The target was an alpha/beta fold hydrolase from Acinetobacter, possibly just one domain of it: YSPAISAASGIDIQNVLQQERAWAGLQTKHLKVGDIEWVYSESGNSSKPTIILIHGLAGSRDNWNRVAYNLTPYYHVIIPDLPAHGDTKIPNDFDLSIPNLTEKLRRFAEAGHFEKNVHIAGHSMGGALALL

The starting design was a minibinder of 77 residues: MIRVYTLPLDLTKDELKAELRREAAKLRDVTETIRIQPNGDTALILRSAAGDPLLGVTDPAGEVVGGVLIYPDPDDQ

Predicted structure:
Amino acid sequence: YSPAISAASGIDIQNVLQQERAWAGLQTKHLKVGDIEWVYSESGNSSKPTIILIHGLAGSRDNWNRVAYNLTPYYHVIIPDLPAHGDTKIPNDFDLSIPNLTEKLRRFAEAGHFEKNVHIAGHSMGGALALL
Amino acid sequence: MIRVYTLPLDLTKDELKAELRREAAKLRDVTETIRIQPNGDTALILRSAAGDPLLGVTDPAGEVVGGVLIYPDPDDQ
């Protein structure tokens, strides 16, 4: 059932990740913002405090699934795939600099109508984006 | 309003527990809960009277999966 065991047995890792999302109460959502079709996990709505969790370099929204299990009953949880990571694709010549990623993330949060109670946290690269 | 921080992923299990308990010592009336999640992961949850958690998760082998520290905004007290 663990991802490592599943990979060794030839079980599709995407099925394991889908199970982890469902187990945590996370649904896969899409939102086009400018030239980016964002893919993100969501549980809950704005009736609860909103937390946006940002994955680190080489990660994806699924890095948070196992932590989110204990958050989704109490918080509106949003976990995006950053541009060029996971399922969020980028156009050609997309600027991957931290300032541009920060601006795109801000626009994503606005377009998703995440309310003024939104808080953003992240690990490694995601932590840098959250601070800005 | 809340403040949210993430835990480093390179901690050992013992370092994770120490970090969570060190932060919990700054809070009043902390309740510690250990929960085995359906996939076999272990969650260590420390909640103050405000109810927001200091949370760490390890896999069955004891490797740190991740964690978050959630605090009430002191300006809301």

The site had two parts. The binder's first strand and its flanking loops lay along target H119 to H123, held by hydrogen bonds from binder I2 and T6. Its other strands covered a helical surface formed by target W23 and W64 to L71, and reached the loop at target Y75. Structures and effects on binding alike were computed, so they are plausible estimates rather than measurements.

The first round tried I45G in the binder's third strand, where the isoleucine only grazed target N70. This was predicted to diminish binding sharply, and the variant could not be placed reliably on the target. So light a contact hardly explained the loss; more likely, glycine weakened the strand and the packing around it.

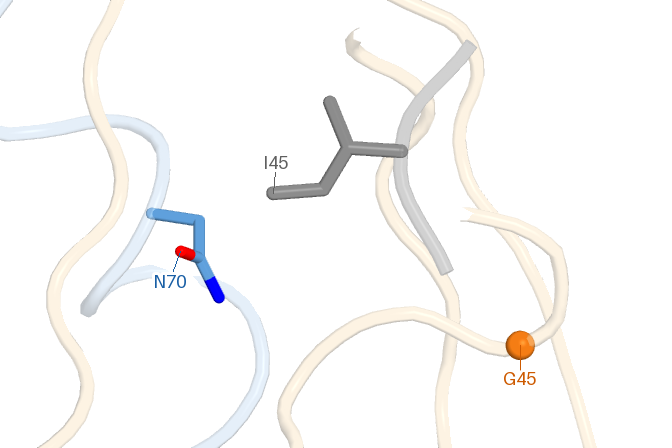
I45G overlaid on the earlier pose near target N70, with the old side chain gray, the new residue orange and the target blue. Throughout, dashed lines are the polar contacts of just the one model drawn; the text follows the consensus of the predictions, so the two can differ.

Two positions back along that strand, A43V enlarged an alanine that also just brushed target N70. The variant scored below the starting design. No dependable binding mode emerged, so I could only guess that there was too little room for a branched side chain.

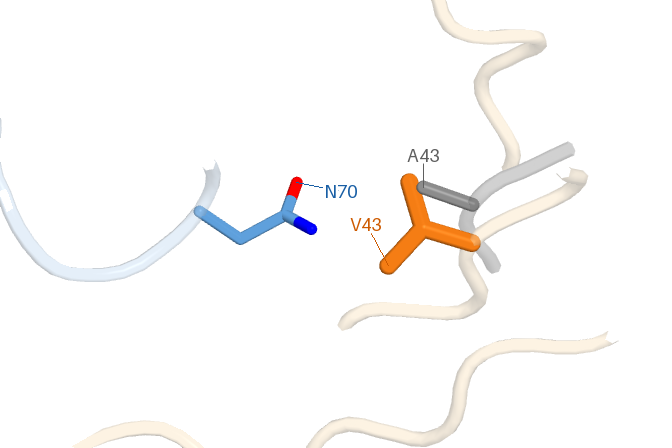
A43V beside target N70.

Next, L7F put an aromatic ring in a binder loop, where leucine had made marginal contact with target H123. The result was a predicted loss. The complex became uncertain, leaving no contacts to interpret, though the ring may have been too bulky for this spot.

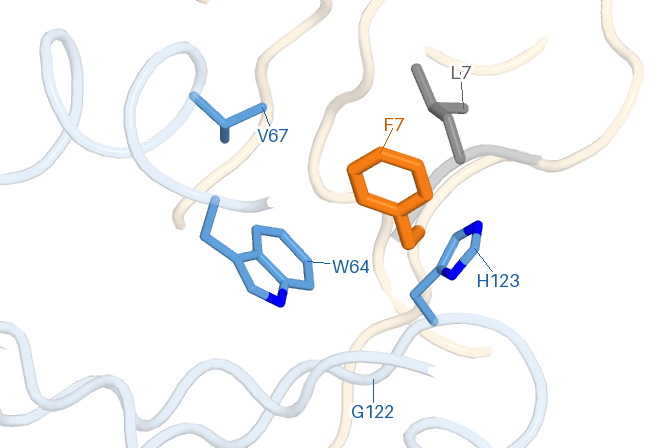
L7F with target W64, V67, G122 and H123.

Binder N39 sat in another loop, resting against target W23. The replacement N39D was expected to reduce affinity greatly, and it gave no convincing complex. Aspartate has nearly the shape of asparagine, which suggested that the new charge or the missing amide donor was responsible.

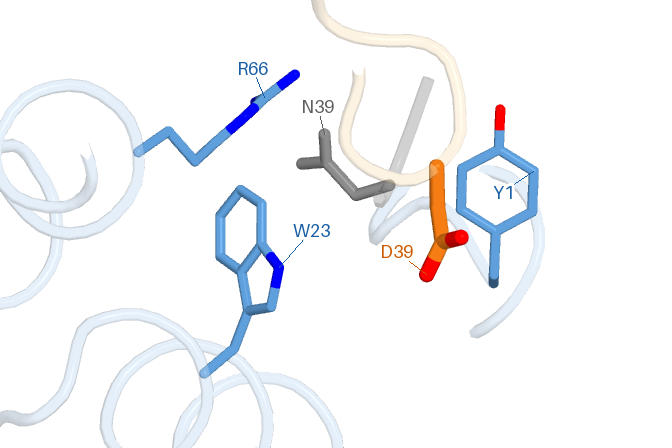
N39D overlaid on the earlier pose, with target Y1, W23 and R66.

Q37I replaced a second-strand glutamine that lay against target W23 and Y69 and hydrogen-bonded to target N70 and the backbone of R66. It was predicted to bind far worse, with no clear placement on the target. An isoleucine side chain can make neither hydrogen bond, which probably accounted for much of the cost.

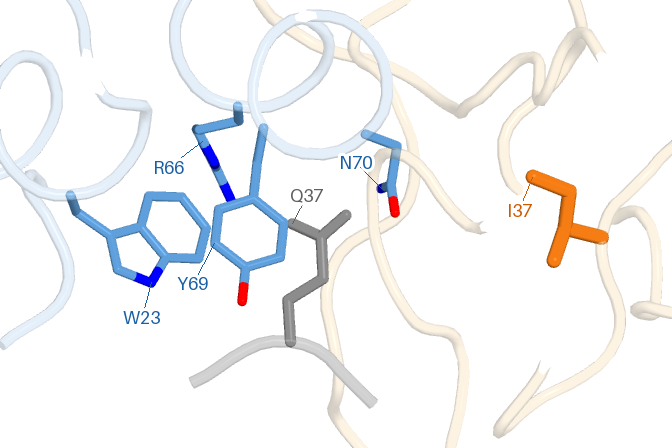
Q37I superimposed on the earlier pose, with target W23, R66, Y69 and N70.

The following round returned to the asparagine against target W23, this time with N39V. This variant scored far below the start, and its position on the target was unresolved. Since valine is neutral, charge alone could not explain both results here. The loop perhaps depended on asparagine's amide or on its tolerance for unusual backbone angles.

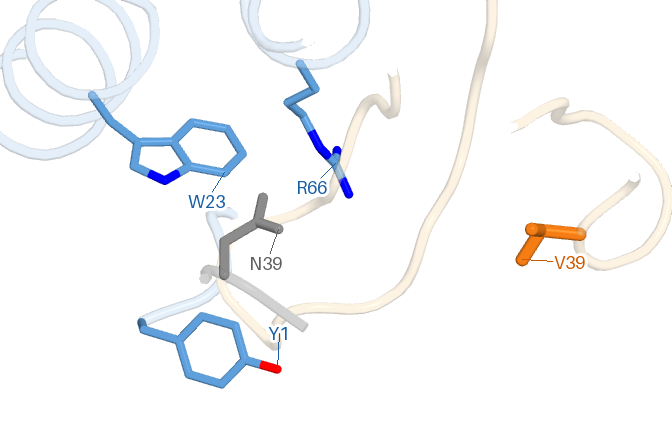
N39V laid over the earlier pose, with target Y1, W23 and R66.

In the binder's fifth strand, G67A added a methyl group to a glycine that skimmed target W64 and V67. A large predicted loss followed, with no trustworthy docking. Even that small addition may have disturbed the binder's sheet or its approach to the helix.

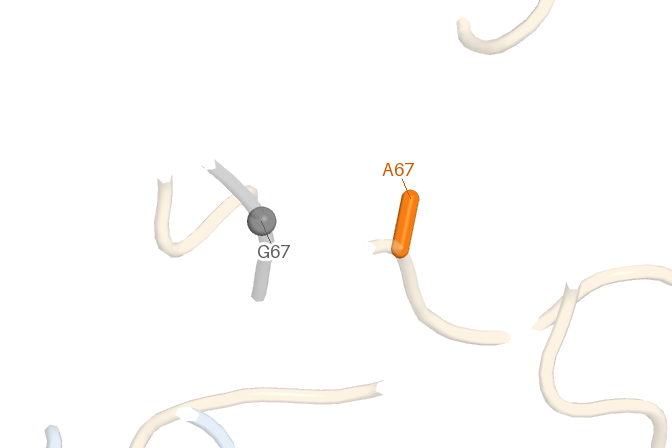
G67A overlaid on the earlier pose, with no target residue near enough to be drawn.

T6S removed a methyl group from the first-strand threonine, which touched target W64, A121 and G122 and hydrogen-bonded to the G122 backbone. This was predicted to boost binding, and the variant became the best design so far. Serine kept the hydrogen bond and the contacts with W64 and G122 but let go of A121, while binder V4 picked up target H119. Shedding the branch plausibly let the strand settle more comfortably against the target.

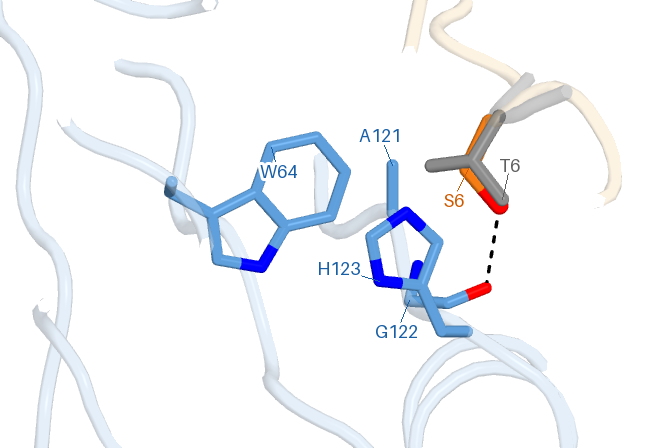
T6S with target W64, A121, G122 and H123.

With T6S carried forward, Q37N shortened the glutamine, which in this design leaned on target Y69 and hydrogen-bonded to target N70. Affinity was expected to fall steeply. Yet asparagine kept both interactions and also touched target W23. Farther away, binder I2 lost target I51 and Y75, binder V4 traded target I51 for A130 and L131, and binder I70 gained target I51. The shorter side chain may have reached its partners only by shifting the binder. Together with Q37I, this suggested that both length and polarity mattered.

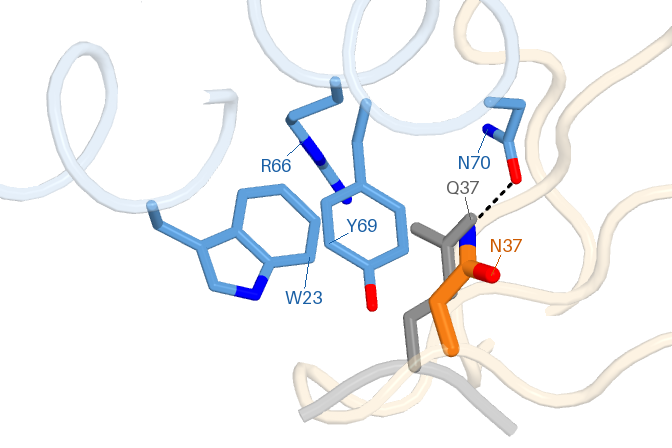
Q37N among target W23, R66, Y69 and N70.

G67N then placed an amide side chain at the glycine that lightly met target W64 and V67. It scored far below the best design so far and yielded no credible arrangement of the two chains. With alanine and asparagine both disfavored, the simplest reading was that this position had little room for a side chain.

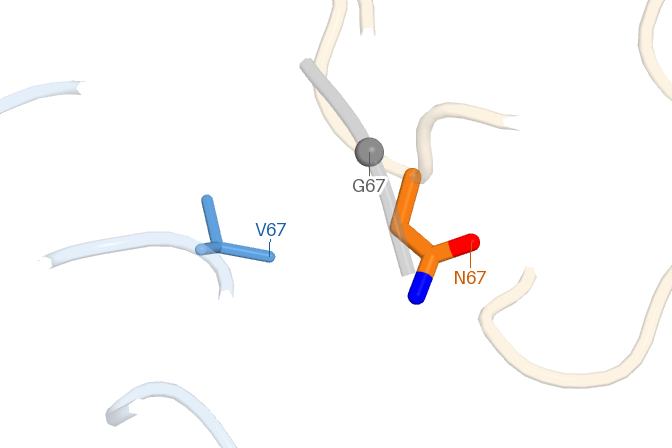
G67N near target V67.

Binder L9, in the loop after the first strand, nestled against target H123. Changing it by L9M was predicted to diminish binding greatly. Methionine still reached H123, and binder S6 now did too, but binder I2 lost target I51 and Y75. The strand may have shifted, although these contacts did not explain the size of the drop.

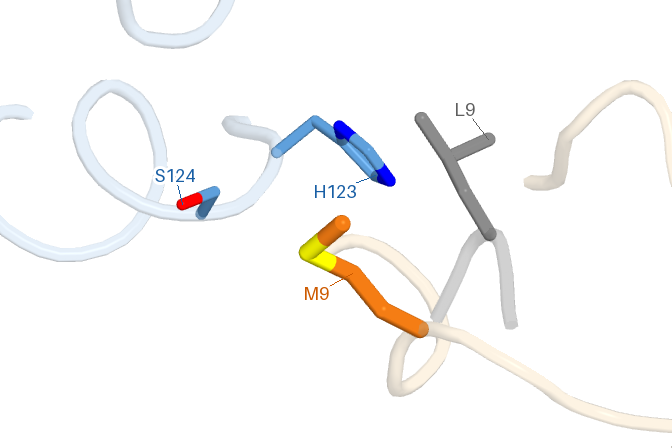
L9M with target H123 and S124.

R35N replaced a second-strand arginine that had hydrogen-bonded to target N70 at the start but now only brushed it. The variant was predicted to bind much worse and could not be docked with any certainty. That faint contact was no explanation; arginine's charge or reach may instead have supported the binder's own sheet.

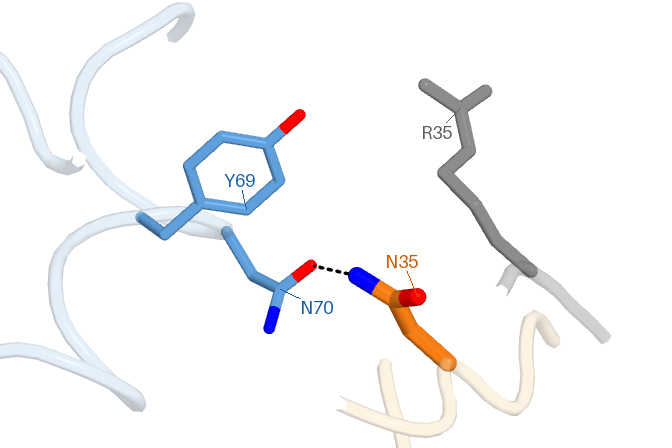
R35N beside target Y69 and N70.

In the fourth strand, P53F exchanged a proline lying against target Y75 for phenylalanine. This brought a large predicted gain, making T6S+P53F the best design so far. The ring touched target L71 and Y74 as well as Y75, and binder L55 gained target V67. Fuller coverage of this hydrophobic, aromatic patch seemed the likely reason, and removing a proline may also have eased the strand. The gain came even though binder D52 lost its hydrogen bond to target Y75 and binder I2 lost target I51 and Y75, which argued against blaming those I2 contacts alone for earlier losses.

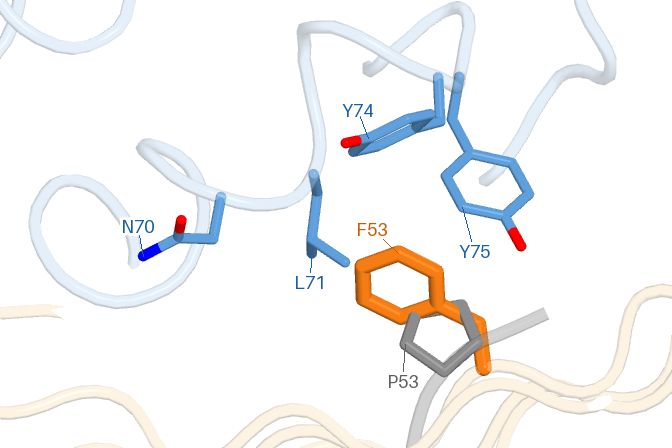
P53F with target N70, L71, Y74 and Y75.

On that background, I70M altered a fifth-strand isoleucine in contact with target Y75. It was expected to reduce affinity. Methionine held on to Y75 and added target L71, while binder V4 lost target I51. The stiffer, strand-favoring isoleucine may have been worth more than the extra reach.

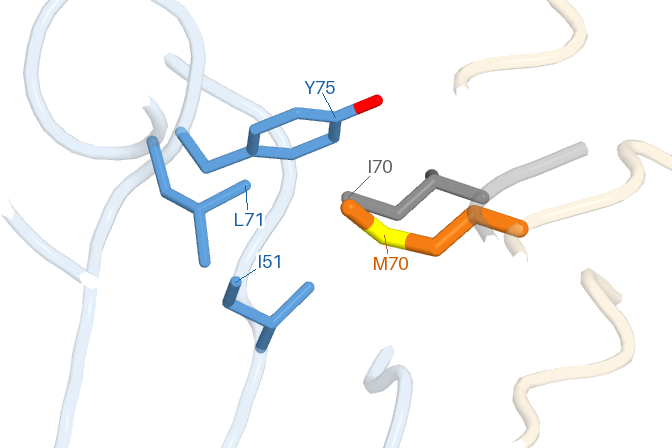
I70M with target I51, L71 and Y75.

F53M swapped the ring spanning target L71, Y74 and Y75 for a flexible thioether chain. Predicted binding was essentially unchanged, and phenylalanine stayed. Methionine retained L71 and Y74 and touched target N70 in place of Y75. A sizeable hydrophobic group reaching L71 and Y74 therefore seemed to matter more than aromaticity.

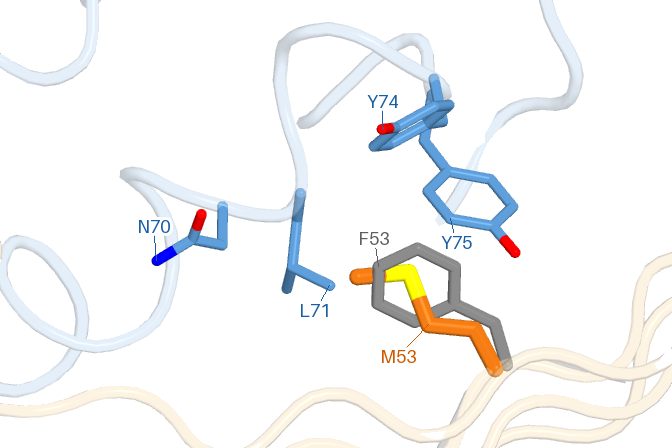
F53M alongside target N70, L71, Y74 and Y75.

S6P replaced the first-strand serine, whose contact in this design was its hydrogen bond to the backbone of target G122. The variant scored about level with the best design so far, so serine was kept. Proline gave up the bond but sat against target A121, G122 and H123, and binder I2 regained target I51 and Y75. Packing apparently could stand in for the hydrogen bond, and proline, like serine, lacks threonine's beta branch.

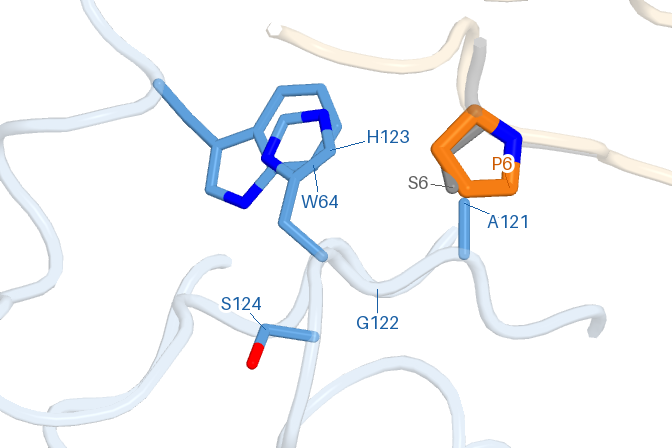
S6P with target W64, A121, G122, H123 and S124.

The best design overall was T6S+P53F, which had a confidently modelled interface and was predicted to bind far better than the start: MIRVYSLPLDLTKDELKAELRREAAKLRDVTETIRIQPNGDTALILRSAAGDFLLGVTDPAGEVVGGVLIYPDPDDQ

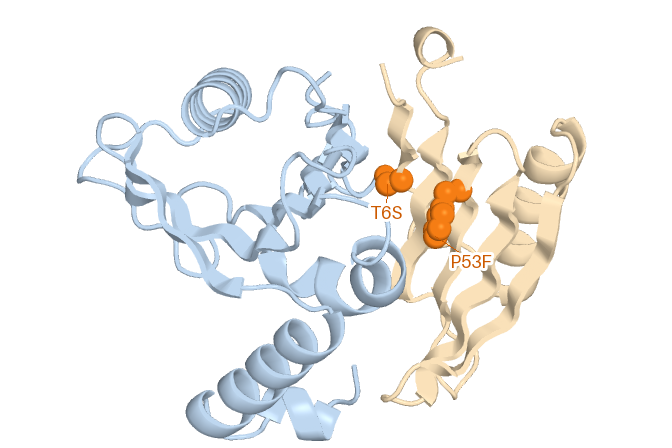
The whole final complex, with the target pale blue, the binder pale orange and the side chains that differ from the start as orange spheres.

Above all, the predictions favored a large hydrophobic side chain at binder position 53, either phenylalanine or methionine, covering target L71 and Y74. Nearby, binder L55, V57 and V68 lay on the target helix, though they were never varied, and isoleucine was preferred to methionine at binder position 70, against target Y75. Along target H119 to H123, binder I2 and V4 supplied packing, position 6 suited a compact serine or proline, and position 9 favored leucine over methionine.

On the more polar side, the predictions favored binder Q37, long enough to hydrogen-bond to both target N70 and the R66 backbone, and binder N39 against target W23. Binder D41, also untested, formed a salt bridge with target R66. The changes to avoid were shortening Q37 or making it hydrophobic, taking the amide from N39, adding bulk at binder L7, A43 or G67, and cutting back binder R35 or I45, however lightly those last five seemed to touch the target.